Substitutions in a minibinder against a DUF2383 domain

A glutamine set among glutamates marks the helical binding site on this target, a DUF2383 domain-containing protein from the Bacteroidota/Chlorobiota group. All structures and binding changes described here were computed, and none was checked by measurement.

Target sequence: MSSLNTLERLIEEELDAMEAHQEEEEKVGDPKLKLVFHRLAELRAQGVAALQSYLNEVRPIAEVTRQINEMF

Starting binder, 74 residues: SAQELLAPLVYLQVKVRVLKKNPSDELYEKVVNEIKSTIKEVKKFEKESDDPKDKEEAGKIAAALVKLLKKVLN

The predicted pose of the binder on its target:
């Protein structure tokens, strides 16, 4: 079992959690709770960025940009 | 370094996912504004950086985000 495959799976799990936080931010009406979800998504984005920086030689910034463009 | 731009890009990536799953005019406008804000952040980094490699990478990122913005607005 490759530790790189494990890290990539963990990154995808973090992206899924970020998606949930941003979805909850849009749904809830209480501005304090919106801020909590906003901050949770920001913290996870920093964690994902740290993991991707560790994997820099296999997941460059250009790859993230490409993925964003392909979503549209 | 250009790695500083990665977290804002990841945040934007996920917001685009959320828009695709939950289309709405309000969220669409938020995503458009976030793309514009991210372009400004990247261009500021490019201007302020002294490292030619970081400037080149930031320029490529900005160009990709402008392309994304045009796709979203079209």
């Amino acid at each position: 079992m490759s530790s790189l495959n494990t890290l990539e799976r963990l990154i995808e799990e973090e992206l899924d959690a970020m998606e949930a936080h941003q979805e909850e931010e849009e749904k809830v009406g209480d501005p304090k709770l919106k801020l909590v979800f906003h901050r949770l998504a920001e913290l996870r984005a920093q964690g994902v960025a740290a993991l991707q920086s560790y994997l820099n030689e296999v997941r460059p910034i250009a790859e993230v940009t490409r993925q964003i463009n392909e979503m549209f | 370094s250009a790695q500083e731009l990665l977290a804002p890009l990841v945040y934007l990536q996920v917001k685009v996912r959320v828009l695709k799953k939950n289309p709405s005019d309000e969220l669409y406008e938020k995503v458009v504004n976030e793309i514009k804000s991210t372009i400004k952040e990247v261009k500021k980094f490019e201007k302020e950086s002294d490292d030619p490699k970081d400037k080149e990478e930031a320029g490529k990122i900005a160009a990709a985000l402008v392309k994304l913005l045009k796709k979203v607005l079209n």

That glutamine is the target's Gln22. The binder's first helix lay across it, reaching from the target's Ala49 and Ser53 to its acidic Glu19 and Glu23, while the second and third helices touched the flanks. Each candidate carried substitutions in the binder and was compared with the best design so far.

The first candidate was K21R, and the predicted call was essentially no change in binding. Near the end of the first helix, Lys21 had formed salt bridges with the target's Glu19 and Glu23. Arginine kept only Glu19, which the binder's Arg17 now also paired with, so the charges seemed merely to rearrange. The starting design stayed.

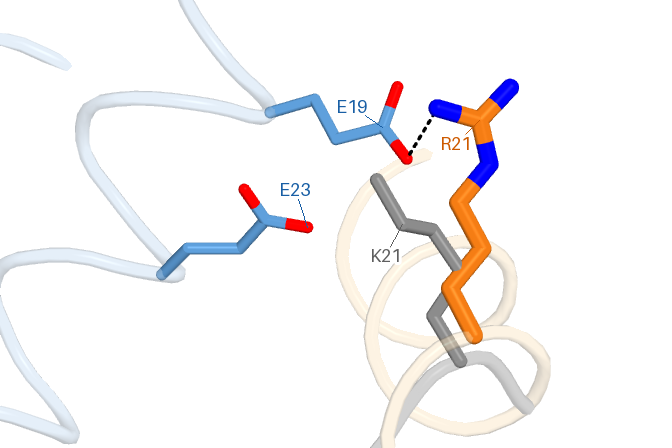
K21R beside the target's Glu19 and Glu23, with the old side chain gray, the new one orange and target residues blue. These views use one predicted model apiece and draw its polar contacts as dashes; only those that persist from model to model count as bonds in the text.

The predicted affinity of Q3L came out far ahead. At the start of the first helix, Gln3 had hydrogen-bonded to the target's Ser53, whereas leucine rested against its Ala49. Covering that small nonpolar side chain may have been worth more than an exposed hydrogen bond, even though the binder's Gln13 and Val16 lost contacts elsewhere. Q3L was carried forward.

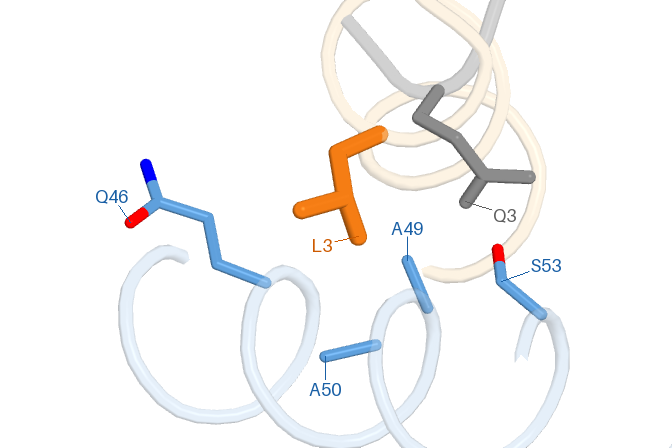
Q3L near the target's Ala49 and Ser53, with the old binder laid onto the new pose.

With V18A, the binder was predicted to fall far short of the best design so far. Val18, in the first helix, had lain against the target's Glu19, Gln22 and Glu23, and the variant could not be placed reliably. Alanine was probably too small to cover those side chains. It was dropped.

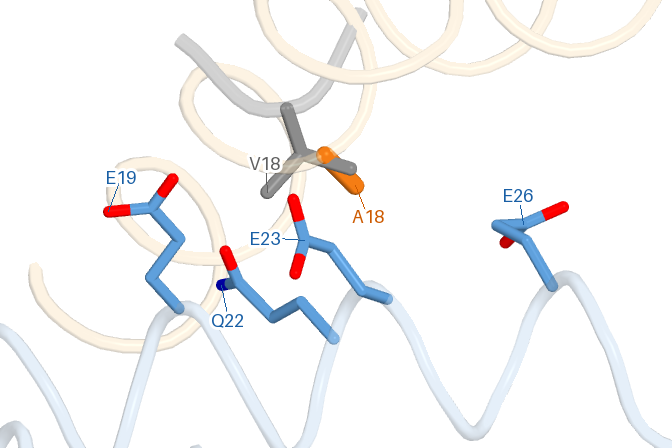
V18A near the target's Glu19, Gln22 and Glu23, with the variant laid onto the earlier design's pose.

Introducing L6F/A7V/V14I produced a large predicted loss in binding and was not kept. In the first helix, Leu6 had touched the target's Ala49, Ala7 its Gln46, and Val14 its Met18, Glu19, Gln22 and Phe72. Each replacement added bulk, so crowding was plausible, but no dependable complex emerged and no single substitution could be blamed.

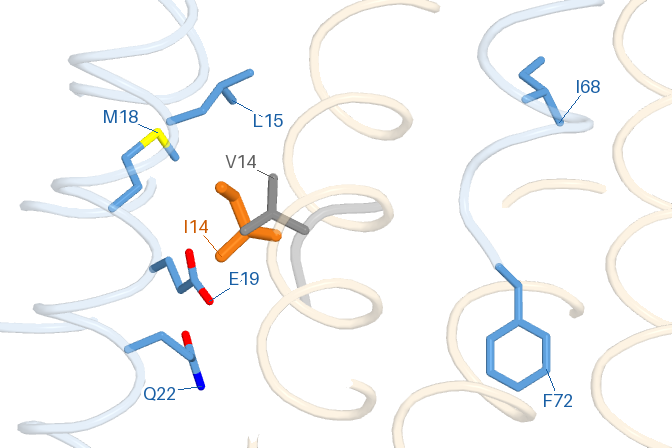
V14I among the target's Met18, Glu19, Gln22 and Phe72.

Y11R/K30R/A64K appeared severely detrimental to predicted binding and was discarded. Tyr11 had sat among the target's Gln22, His38, Ala41 and Glu42, hydrogen-bonding to His38. The second helix's Lys30 had paired with the target's Glu25 and Glu26, and the third helix's Ala64 had grazed its Thr65. Losing the aromatic ring was one possible cause, though the variant's position remained uncertain.

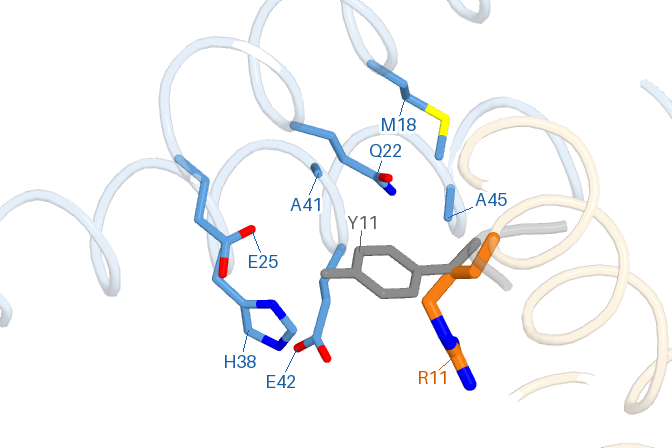
Y11R near the target's Gln22, His38, Ala41 and Glu42.

Once V14A/L27F/S37D was in the sequence, the expected affinity was much lower. Val14 had been well surrounded by the target, while in the second helix Leu27 had touched the target's Glu26 and Ser37 had no lasting partner. Shrinking Val14 may have left a hollow, but the combined changes and unsettled pose left that open. None was kept.

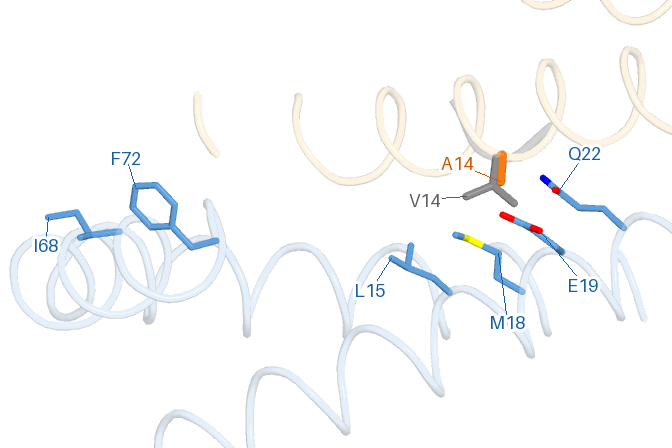
V14A among the target's Met18, Glu19, Gln22 and Phe72.

K21R was tried again, now alongside Leu3, and the prediction was sharply reduced binding. Lys21 had still bridged the target's Glu19 and Glu23, but the arginine variant found no convincing pose. The contacts did not explain why a previously neutral substitution fared so differently here. Lysine stayed.

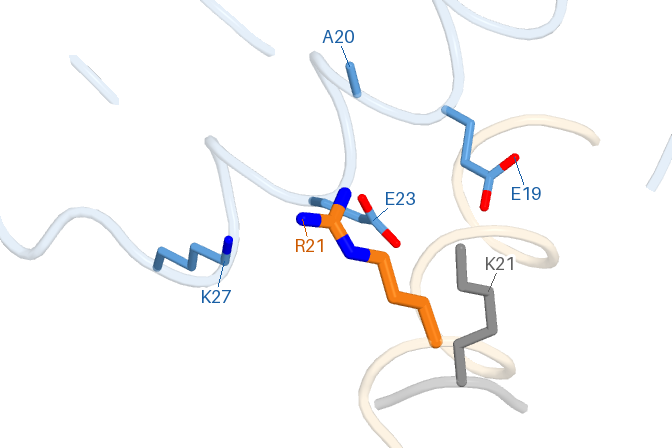
K21R near the target's Glu19 and Glu23, with the variant laid onto the earlier design's pose.

The modelled affinity of L9Q/V10T/A64T came out far behind, and the candidate was set aside. Val10, in the first helix, had nestled against the target's Met18, Ala45 and Val48, while Leu9 and Ala64 made little or no contact. A threonine hydroxyl would plausibly suit that greasy patch poorly, though it was not tested alone and the pose was unreliable.

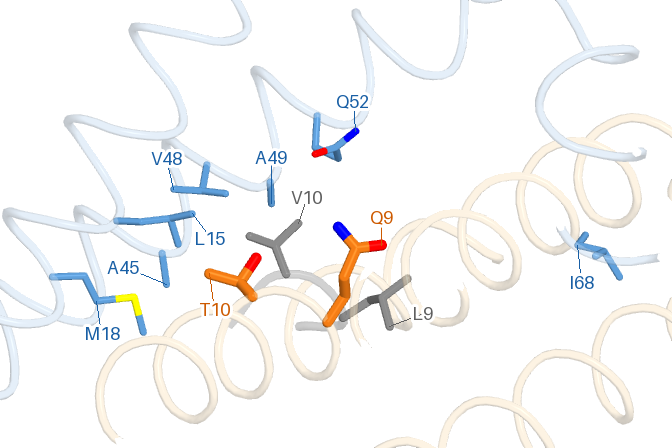
V10T and L9Q near the target's Met18, Ala45 and Val48.

The binder with L6Q was predicted to outperform the best design so far. Leu6 had leaned on the target's Ala49. Glutamine kept that contact and added a hydrogen bond to the target's Gln52, while the binder's Ala7 gained contact with Ala45 on the target. The amide probably suited this boundary between nonpolar and polar surface. L6Q joined Q3L.

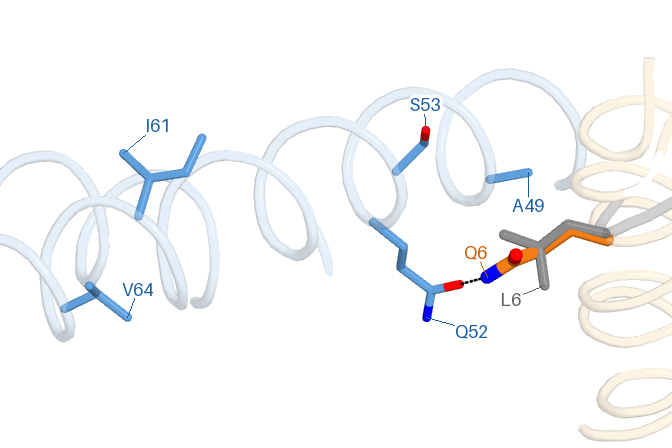
L6Q beside the target's Ala49 and Gln52.

Adding L3I/A7L/K30Q brought a large loss in computed binding. Ile3 met the target's Ala50 instead of Ala49, Leu7 touched Ala45 and Gln46 as alanine had, and Gln30 only brushed Glu26, giving up lysine's salt bridges to Glu25 and Glu26. The binder's Gln6 also lost its hydrogen bond. A shifted helix end, the missing charge or both could have been responsible. The candidate was dropped.

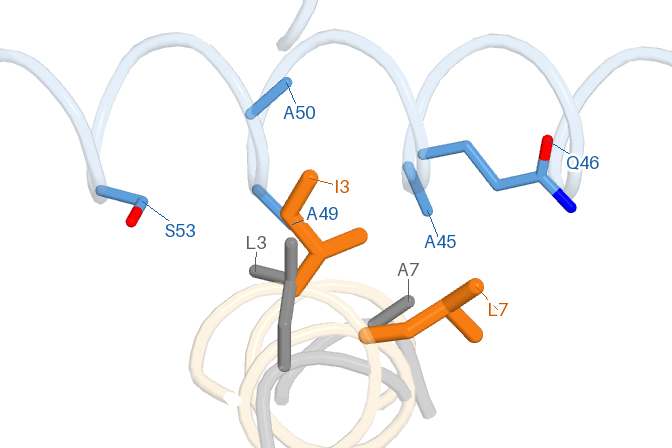
A7L and L3I near the target's Ala45, Gln46, Ala49 and Ala50.

P8A/Y11F/K15R appeared beneficial to predicted binding. Phe11 traded tyrosine's hydrogen bond to the target's His38 for packing against it and kept the ring's other neighbors. Arg15 held on to the target's Gln22 and added salt bridges to its Glu25 and Glu26. Position 8 had no steady target contact either way, though removing proline may have steadied the first helix. All three were carried forward, with the credit undivided.

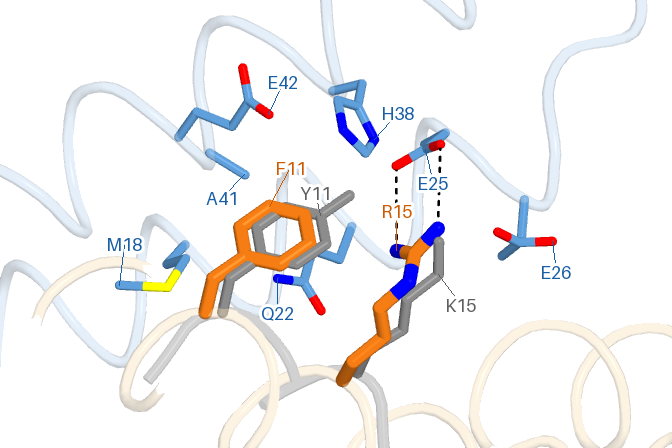
Y11F and K15R near the target's Gln22, Glu25, Glu26 and His38.

With Q6L/R15K/L27F in place, the expected affinity was lower. Leu6 kept the target's Ala49 but lost the hydrogen bond to Gln52, Lys15 kept Gln22 but lost Glu25 and Glu26, and Phe27 touched Glu26 as leucine had. The lost polar contacts seemed the likeliest explanation, and the best design so far stood.

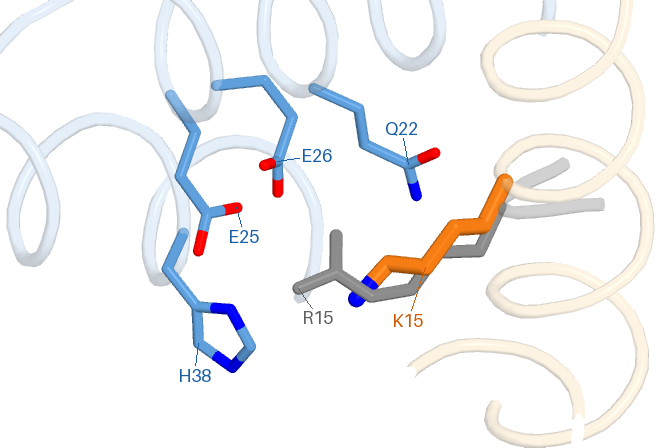
R15K near the target's Gln22, Glu25 and Glu26.

For F11M/R15Q/V18E, the predicted call was greatly reduced binding. It removed the ring beside the target's His38 and the charge paired with its Glu25 and Glu26, and put an acid where Val18 had met its Glu19 and Glu23. Repulsion may have compounded the other losses, but no trustworthy pose was available to show it. None was kept.

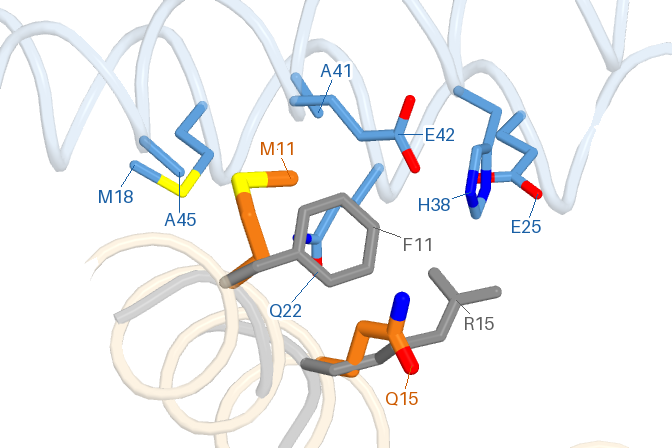
F11M and R15Q near the target's Gln22, Glu25 and His38, with the variant laid onto the earlier design's pose.

The predicted affinity of R17V came out behind. Arg17, in the first helix, had only skimmed the target's Leu15, Glu19, Met71 and Phe72, and valine skimmed just Glu19. The binder's Gln13 also lost the target's Phe72, and its Lys21 lost Glu23, suggesting that arginine helped indirectly. Arg17 stayed.

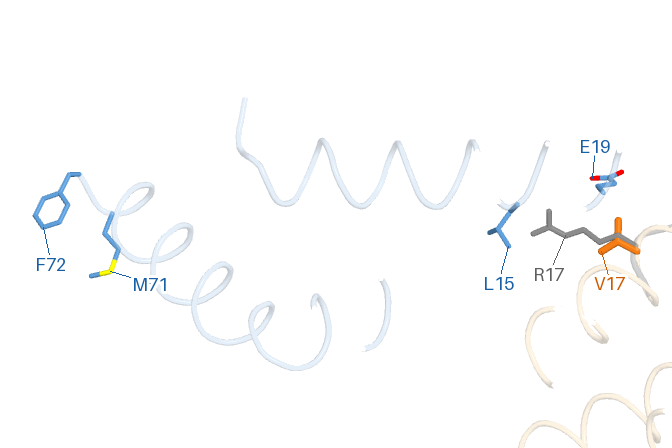
R17V near the target's Leu15, Glu19, Met71 and Phe72.

The R17L binder was predicted to underperform the best design so far. Leucine exchanged arginine's light touches for firmer contact with the target's Phe72. Since both nonpolar replacements fared worse, a long, positive side chain near the target's Glu19 may have mattered more than packing. Arginine was again retained.

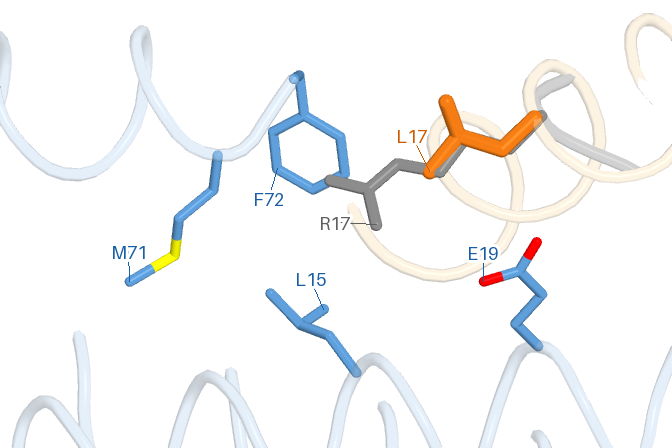
R17L near the target's Leu15, Glu19, Met71 and Phe72.

Introducing F11H produced a loss in modelled binding. Histidine kept the target's Ala41 and Glu42 and added a side-chain hydrogen bond to Gln22, but lost phenylalanine's packing against Gln22 and His38. The binder's Gln13 also left the target's Phe72. The smaller, more polar ring probably filled the space less well, and Phe11 stayed.

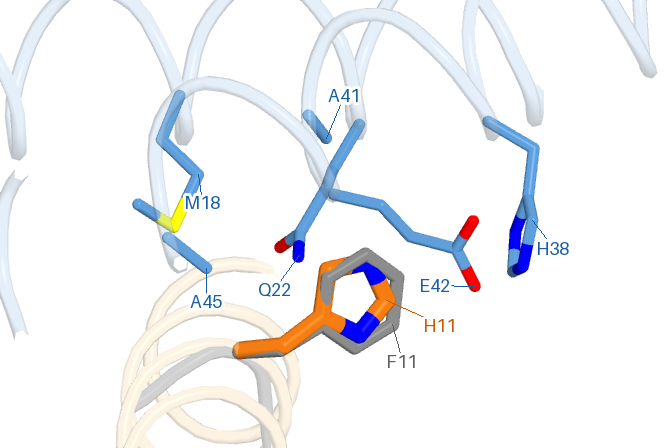
F11H near the target's Gln22, His38, Ala41 and Glu42.

The best design overall carried Q3L/L6Q/P8A/Y11F/K15R. It was predicted to bind far better than the starting design, with a confidently modelled interface.

Final binder: SALELQAALVFLQVRVRVLKKNPSDELYEKVVNEIKSTIKEVKKFEKESDDPKDKEEAGKIAAALVKLLKKVLN

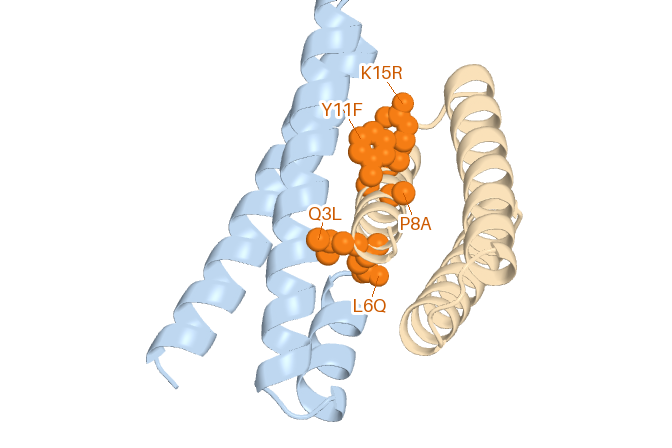
The final complex, with the target pale blue, the binder pale orange and side chains that differ from the start as orange spheres.

For this target, the predictions favor an interface carried by the binder's first helix. They favor leucine at position 3 against the target's Ala49, glutamine at 6 reaching its Gln52, a large aromatic ring at 11 between its Gln22 and His38, and valine at 18 over its Glu19 and Glu23. The binder's compact Ala7, Val10 and Val14 also look worth keeping, although they were changed only in combinations.

Facing the target's glutamates, the predictions favor positive residues: arginine at 17 and lysine at 21 near Glu19 and Glu23 and, less certainly, arginine at 15 and lysine at 30 against Glu25 and Glu26. They argue against shrinking Val18, making position 17 nonpolar or putting histidine at 11. More tentatively, they discourage extra bulk at 7 and 14, polarity at 10 and an acid at 18.